A tryptophan on the target is our landmark, because the first and second helices of our binder both reach it. The target is the RNA polymerase subunit sigma-70 from Actinomycetes, and the binder is a 69-residue miniprotein with three helices.

Here is the target: MKTNESTDDELLARSVLHPQALGLLYERHAVAVSRFIARRAGHAAAEDLVGDVFVAALEARVRYKPHDSGSALPWLYGISGNVVRSYLRRQRPSAVVDADVGVDWHAVDDRVDARSARDQLRLALASLSPAEREAFLLVAWEGLSAAEAARTLGVDPTVVRTRLTRARQRARTVLSTTPISAV

And here is the starting design: PSERRRRVERRFSRAFPGPVLKRPALDTILRHVDREEEESRTSPRFQRIIRRGPRGFQRALNRVLGLPT

Predicted starting complex, target first:
């Protein structure tokens, strides 16, 4: 069996005195972190920034607090968000709105029978505030619970649940006023 | 199906109950998740990330361990 028996929490606890334990965390999660970054800043940035995330994780390891889920991924996503924001500030000092809201819609199913649902989803996501959209993506794309997303965002879980409720309400409004299927 | 796909389906359904984003929208998200998981196994880009390790992280790790950078 090639699986590592240590949990993420155990690896991070061990890493305080034995930093090489973070090498195992890298092996376990680098692909997920890379996907997170690529979705938000593009594939070229993902190749460059994955290392920066794990450097930041190495520096922050002594402050890590275990999460009920047992996974360090929400914590790593939080670090990843900070790294992405710093990167984008350096690339675009004057903010430029990106119409692709963290989803590569060209990679999303473009079969004819699925195209209308994809376009409706894109419109609904574009209608969300940045905070609502980020909460939605963490839950719907990354598969985090509200509590895990709260860990990533550094907010109370009730804030995440409120943002998800607002996201649902706004998506409902957009979909009720937009023609269904542009056949 | 991947663990991520199952989590996405569960979390989406809890956060967005009823017809707001209709079943076809959820299916669209799930197919995209499945594609990303497949790319993670087969894409040369992701295989390079896994195999090579980022040099900056390795340098930082060596520095903490007192090894040559």
């Amino acid at each position: 069996m090639k699986t590592n028996e240590s949990t993420d929490d155990e690896l991070l606890a061990r890493s305080v005195l034995h930093p090489q334990a973070l090498g195992l965390l890298y092996e376990r999660h680098a692909v997920a972190v890379s996907r997170f970054i690529a979705r938000r800043a593009g594939h070229a940035a993902a190749e460059d920034l994955v290392g920066d995330v794990f450097v930041a994780a190495l520096e922050a390891r002594v402050r890590y607090k275990p999460h009920d889920s047992g996974s360090a991924l929400p914590w790593l996503y939080g670090i990843s968000g900070n790294v992405v924001r710093s990167y984008l500030r350096r690339q675009r000092p004057s903010a430029v709105v990106d119409a692709d809201v963290g989803v590569d819609w060209h990679a999303v199913d473009d079969r004819v029978d699925a195209r209308s649902a994809r376009d409706q989803l894109r419109l609904a996501l574009a209608s969300l505030s940045p905070a609502e959209r980020e909460a939605f993506l963490l839950v719907a794309w990354e598969g985090l619970s509200a509590a895990e997303a709260a860990r990533t965002l550094g907010v109370d879980p009730t804030v995440v649940r409120t943002r998800l409720t607002r996201a649902r309400q706004r998506a409902r409004t957009v979909l009720s006023t937009t023609p269904i299927s542009a056949v | 199906p991947s663990e991520r796909r199952r989590r996405v389906e569960r979390r989406f359904s809890r956060a967005f109950p009823g017809p707001v984003l209709k079943r076809p929208a959820l299916d669209t998200i799930l197919r995209h998740v499945d594609r990303e998981e497949e790319e993670s196994r087969t894409s040369p880009r992701f295989q390079r990330i896994i195999r090579r390790g980022p040099r900056g992280f390795q340098r930082a790790l060596n520095r903490v361990l007192g090894l040559p950078t």

That tryptophan is the target's W141, and its arginines R35 and R39 lie nearby. Every structure and binding outcome here is a model's prediction, with no experiment behind it. We make each edit on the working design, meaning the best one so far, and judge the variant against it.

## Histidine 32

We begin with H32F, in the binder's second helix, where the histidine rests against the target's V108 and W141. The variant is predicted to associate less readily than the working design, so histidine stays. The phenylalanine variant cannot be placed reliably on the target. Both side chains are flat rings, so the histidine's smaller size or polar nitrogens may matter.

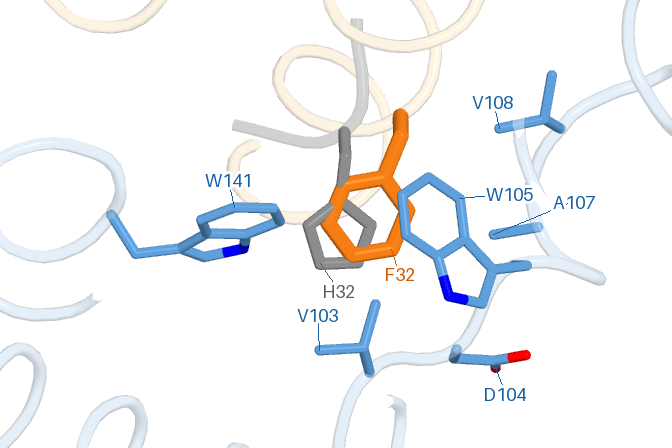
H32F near the target's V108 and W141, with the old side chain in gray, the new one in orange and target residues in blue. Dashes in these pictures mark polar contacts in a single prediction; a bond that most other predictions lack is treated as absent in the text.

## Arginine 4

Next is R4Y, in the first helix. This arginine hydrogen-bonds to the backbone of the target's W141, while sitting close to the like charges of target R35 and R39. The variant shows reduced predicted binding, and we set it aside. No dependable pose emerges, but a stiff tyrosine may be unable to reach the backbone as arginine does.

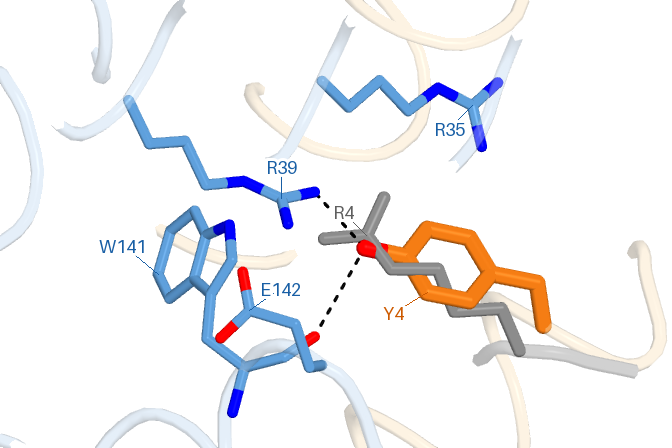
R4Y with target residues R35, R39, W141 and E142.

## Glutamate 36

E36D shortens a second-helix side chain that lies against the target's R35 and forms a salt bridge with its R39. In the modelled complex, the variant binds less favorably, so we keep glutamate. Its placement is uncertain. The charge is unchanged, which suggests that reach matters, although aspartate is also a poorer helix former.

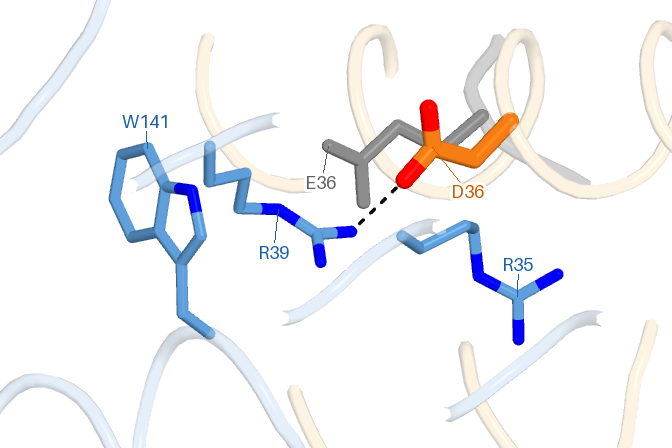
E36D with target residues R35, R39 and W141.

## Valine 33

V33L enlarges a second-helix residue that only grazes the target's W141. This is a far weaker predicted hit than the working design, and we drop it. There is no trustworthy pose, and so faint an original contact does not explain the loss. Perhaps leucine crowds the interface or the binder's own core.

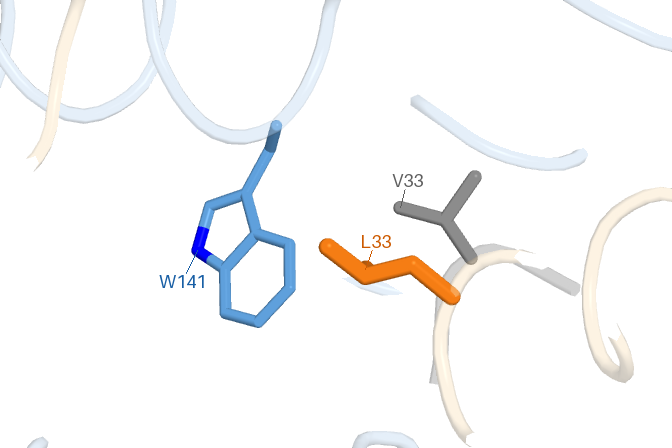
V33L beside the target's W141.

## Position 4 again

R4E reverses the charge of the arginine that bonds to the target's W141 backbone, near target R35 and R39. Predicted engagement with the target falls, and arginine stays. Again the pose is unresolved. An acid ought to suit those positive neighbors, but with tyrosine and glutamate both losing, I infer that arginine's long reach as a hydrogen-bond donor outweighs the repulsion.

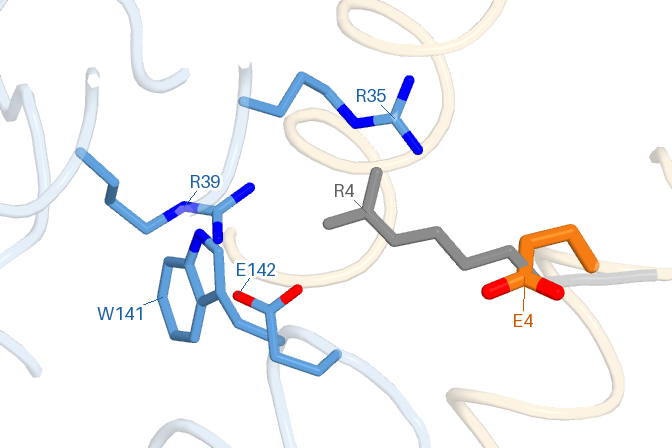
R4E laid onto the earlier design's pose, with target residues R35, R39, W141 and E142.

## Phenylalanine 46

In the third helix, F46K replaces a ring that lies across the target's V31, S34 and R35. The variant is expected to associate less readily, so we retain the ring. We get no reliable picture of this complex. Lysine probably gives up a broad nonpolar surface while bringing positive charge toward the target's R35.

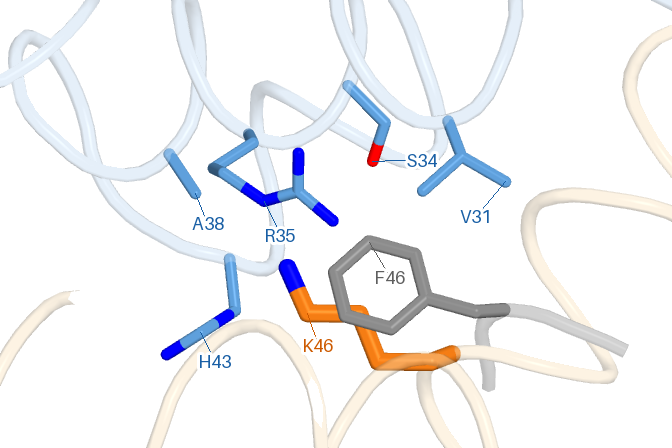
F46K with target residues V31, S34, R35, A38 and H43.

## Proline 54

P54K is also in the third helix, where the proline touches the target's Y26 and G51. The variant shows greatly improved predicted binding and becomes the working design.

The lysine still lies against target Y26, adds a backbone hydrogen bond with it, and forms a salt bridge with target E27. Nearby, binder I49 loses its own backbone bond to Y26 but gains contact with target A46 and V50. The new charge pair is a plausible cause, and removing proline may also let the helix settle differently.

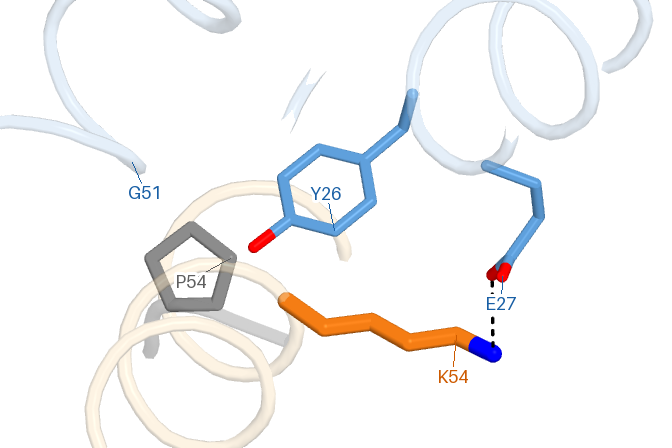
P54K with target residues Y26, E27 and G51.

## Alanine 25

A25T changes a second-helix alanine that just brushes the target's A117 and L121. Modelled with the target, the variant binds less favorably, so alanine remains. Threonine touches target A117 and hydrogen-bonds to target Q120, while binder R4 loses its bond to the W141 backbone. The new bond apparently does not repay the cost, which may include putting a polar, beta-branched residue in a helix.

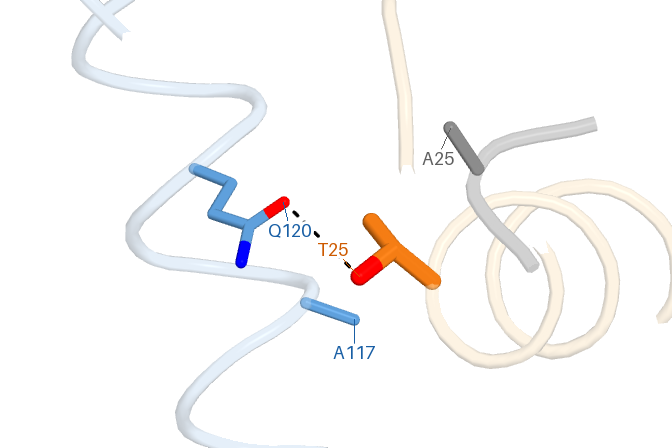
A25T with target residues A117 and Q120.

## Lysine 22

K22W replaces a second-helix lysine that has no lasting contact with the target. The result is a stronger predicted hit, and the working design now carries both P54K and K22W.

The tryptophan settles against the target's R168, A171, R172 and L175, and binder F12 picks up target F136 and A140, though a few other contacts slip. A broad ring can cover both nonpolar side chains and arginine stems, which probably explains the gain. It also removes a positive charge from beside those arginines.

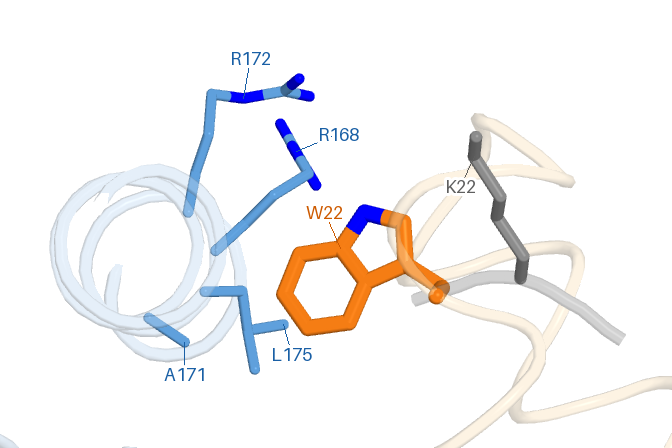
K22W with target residues R168, A171, R172 and L175.

## Arginine 31

R31E reverses a charge in the second helix. The arginine forms a salt bridge with the target's D109 and sits near its R111. Computed engagement drops sharply, and we keep arginine.

Glutamate makes the mirror arrangement, pairing with R111 and sitting near D109. Binder I29 also loses target F136, and binder R7 loses target E148. These salt bridges are evidently not interchangeable, perhaps because the swap shifts the binder.

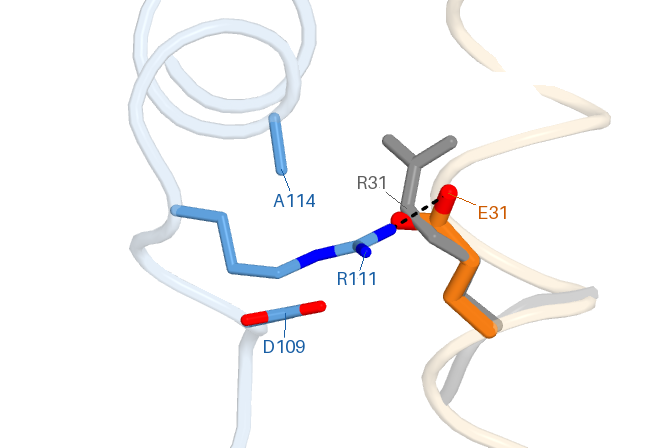
R31E with target residues D109, R111 and A114.

## Position 25 again

With A25L we return to the alanine, which now only skims the target's L121. The variant is predicted to associate about as readily as the working design, so we do not adopt it.

Leucine reaches target L121 and L175, but binder R31 loses its bridge to target D109, and binder H32 loses a hydrogen bond to target W141. Gains and losses may cancel. Since leucine fits, threonine's trouble was probably its shape or polarity rather than size.

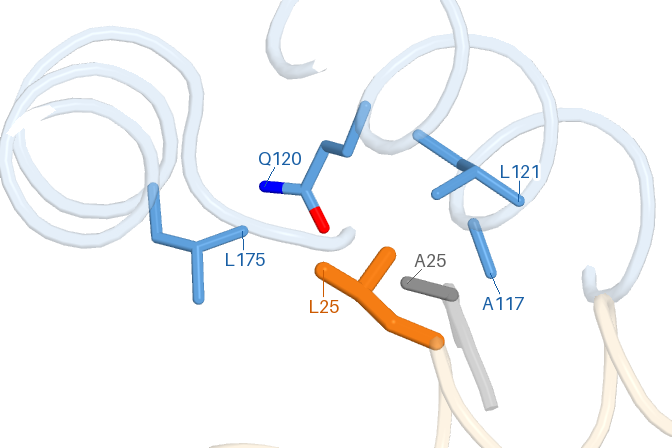
A25L with target residues A117, Q120, L121 and L175.

## Glutamate 37

E37R changes a second-helix glutamate that forms a salt bridge with the target's R35. The variant shows much reduced predicted binding and is discarded. The new arginine still lies against target R35, but now positive faces positive. Trading attraction for repulsion is the likely cause.

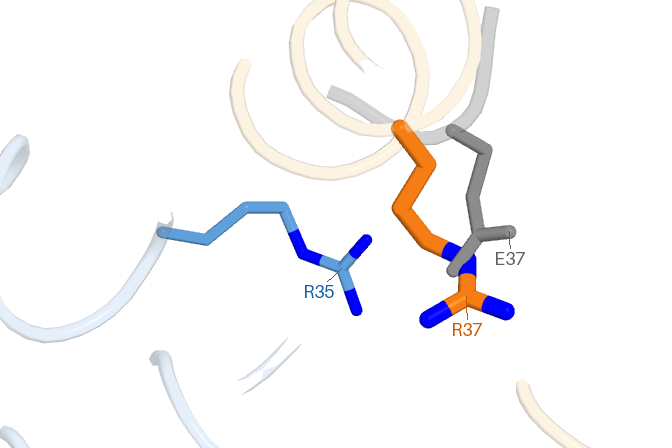
E37R beside the target's R35.

## Phenylalanine 16

F16V sits in the loop after the first helix, where the ring contacts the target's F136 and R168. In the computed complex, the variant binds less favorably, so phenylalanine stays. Valine touches target L164 instead, losing both former partners. It is presumably too short to fill the space the ring occupies.

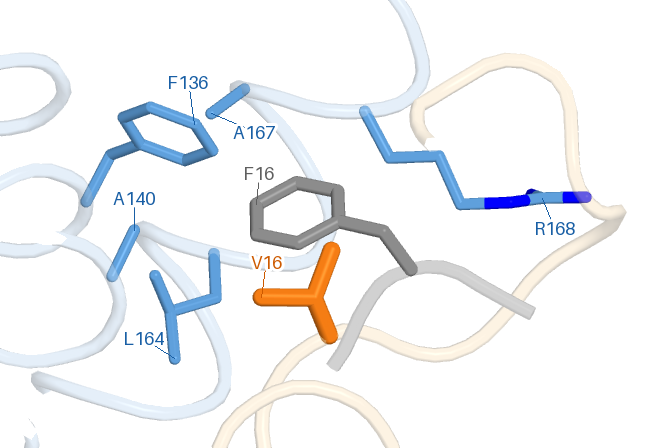
F16V with target residues F136, A140, L164, A167 and R168.

## Leucine 61

L61M alters a third-helix leucine resting on the target's P19 and Q20. This is a comparable predicted hit, and the working design keeps leucine. Methionine holds the same contacts, suggesting that either medium-sized nonpolar side chain serves here.

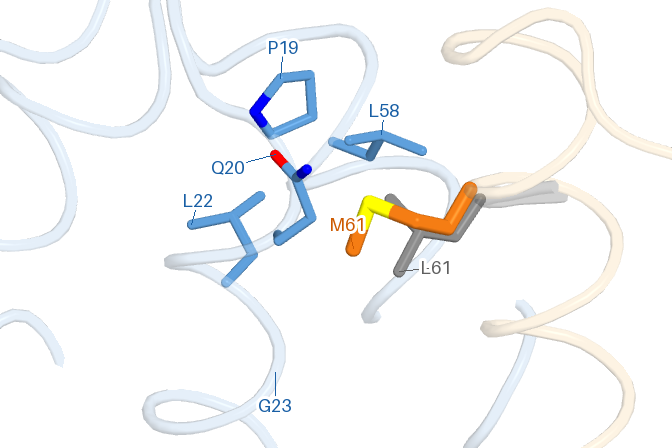
L61M with target residues P19, Q20, L22, G23 and L58.

## Position 36 again

E36K replaces the glutamate that lies against the target's R35 and pairs with its R39. Predicted engagement is greatly reduced, and glutamate stays. Lysine leaves both arginines and hydrogen-bonds to the target's H43. Taken with the aspartate variant, this suggests that the position needs both negative charge and glutamate's length.

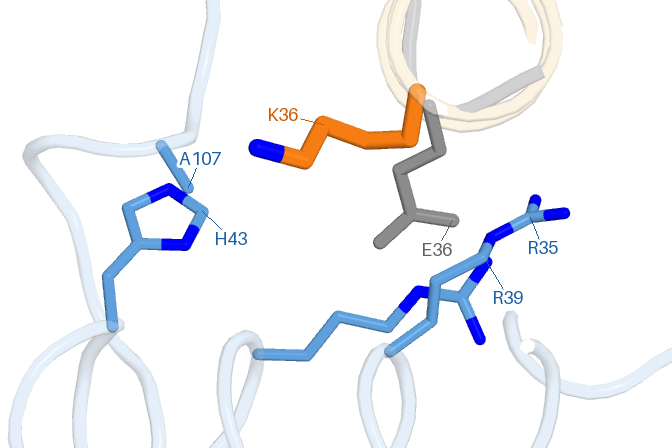
E36K with target residues R35, R39, H43 and A107.

## What this target wants

The best design overall carries P54K and K22W. It is predicted to bind far better than the starting design, and its interface is modelled with confidence.

Here is its sequence: PSERRRRVERRFSRAFPGPVLWRPALDTILRHVDREEEESRTSPRFQRIIRRGKRGFQRALNRVLGLPT

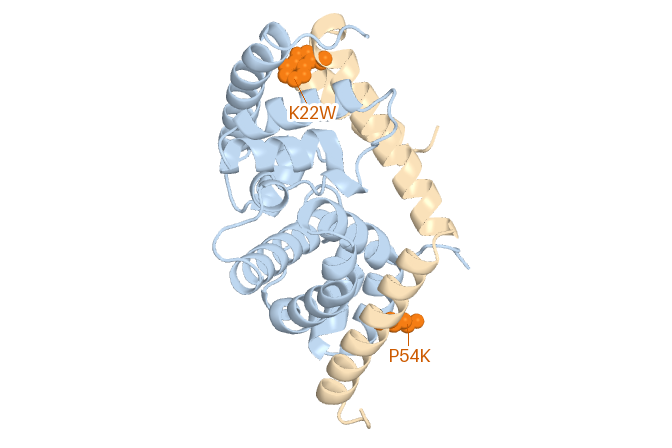
The whole final complex, with the target in pale blue, the binder in pale orange and the side chains that differ from the start as orange spheres.

The predictions favor matching charges with the right reach. On the binder, that means glutamates at 36 and 37 facing target R39 and R35, arginine at 31 facing target D109, and lysine at 54 beside target Y26 and E27. Binder position 4 favors arginine despite its positive neighbors, probably for its bond to the target's W141 backbone.

They also favor rings: tryptophan at binder position 22 over the target's R168 to L175 stretch, phenylalanine at 16 against target F136, phenylalanine at 46 against target R35, and histidine at 32 beside target W141. There is some freedom at binder position 25, which takes alanine or leucine, and at 61, which takes leucine or methionine.

The models argue against reversing the charge at binder positions 4, 31, 36 or 37, shortening 16 or 36, making 46 positive, or putting threonine at 25. Even the mild-looking H32F and V33L are predicted to weaken binding, so the residues facing the target's W141 are best left as they are.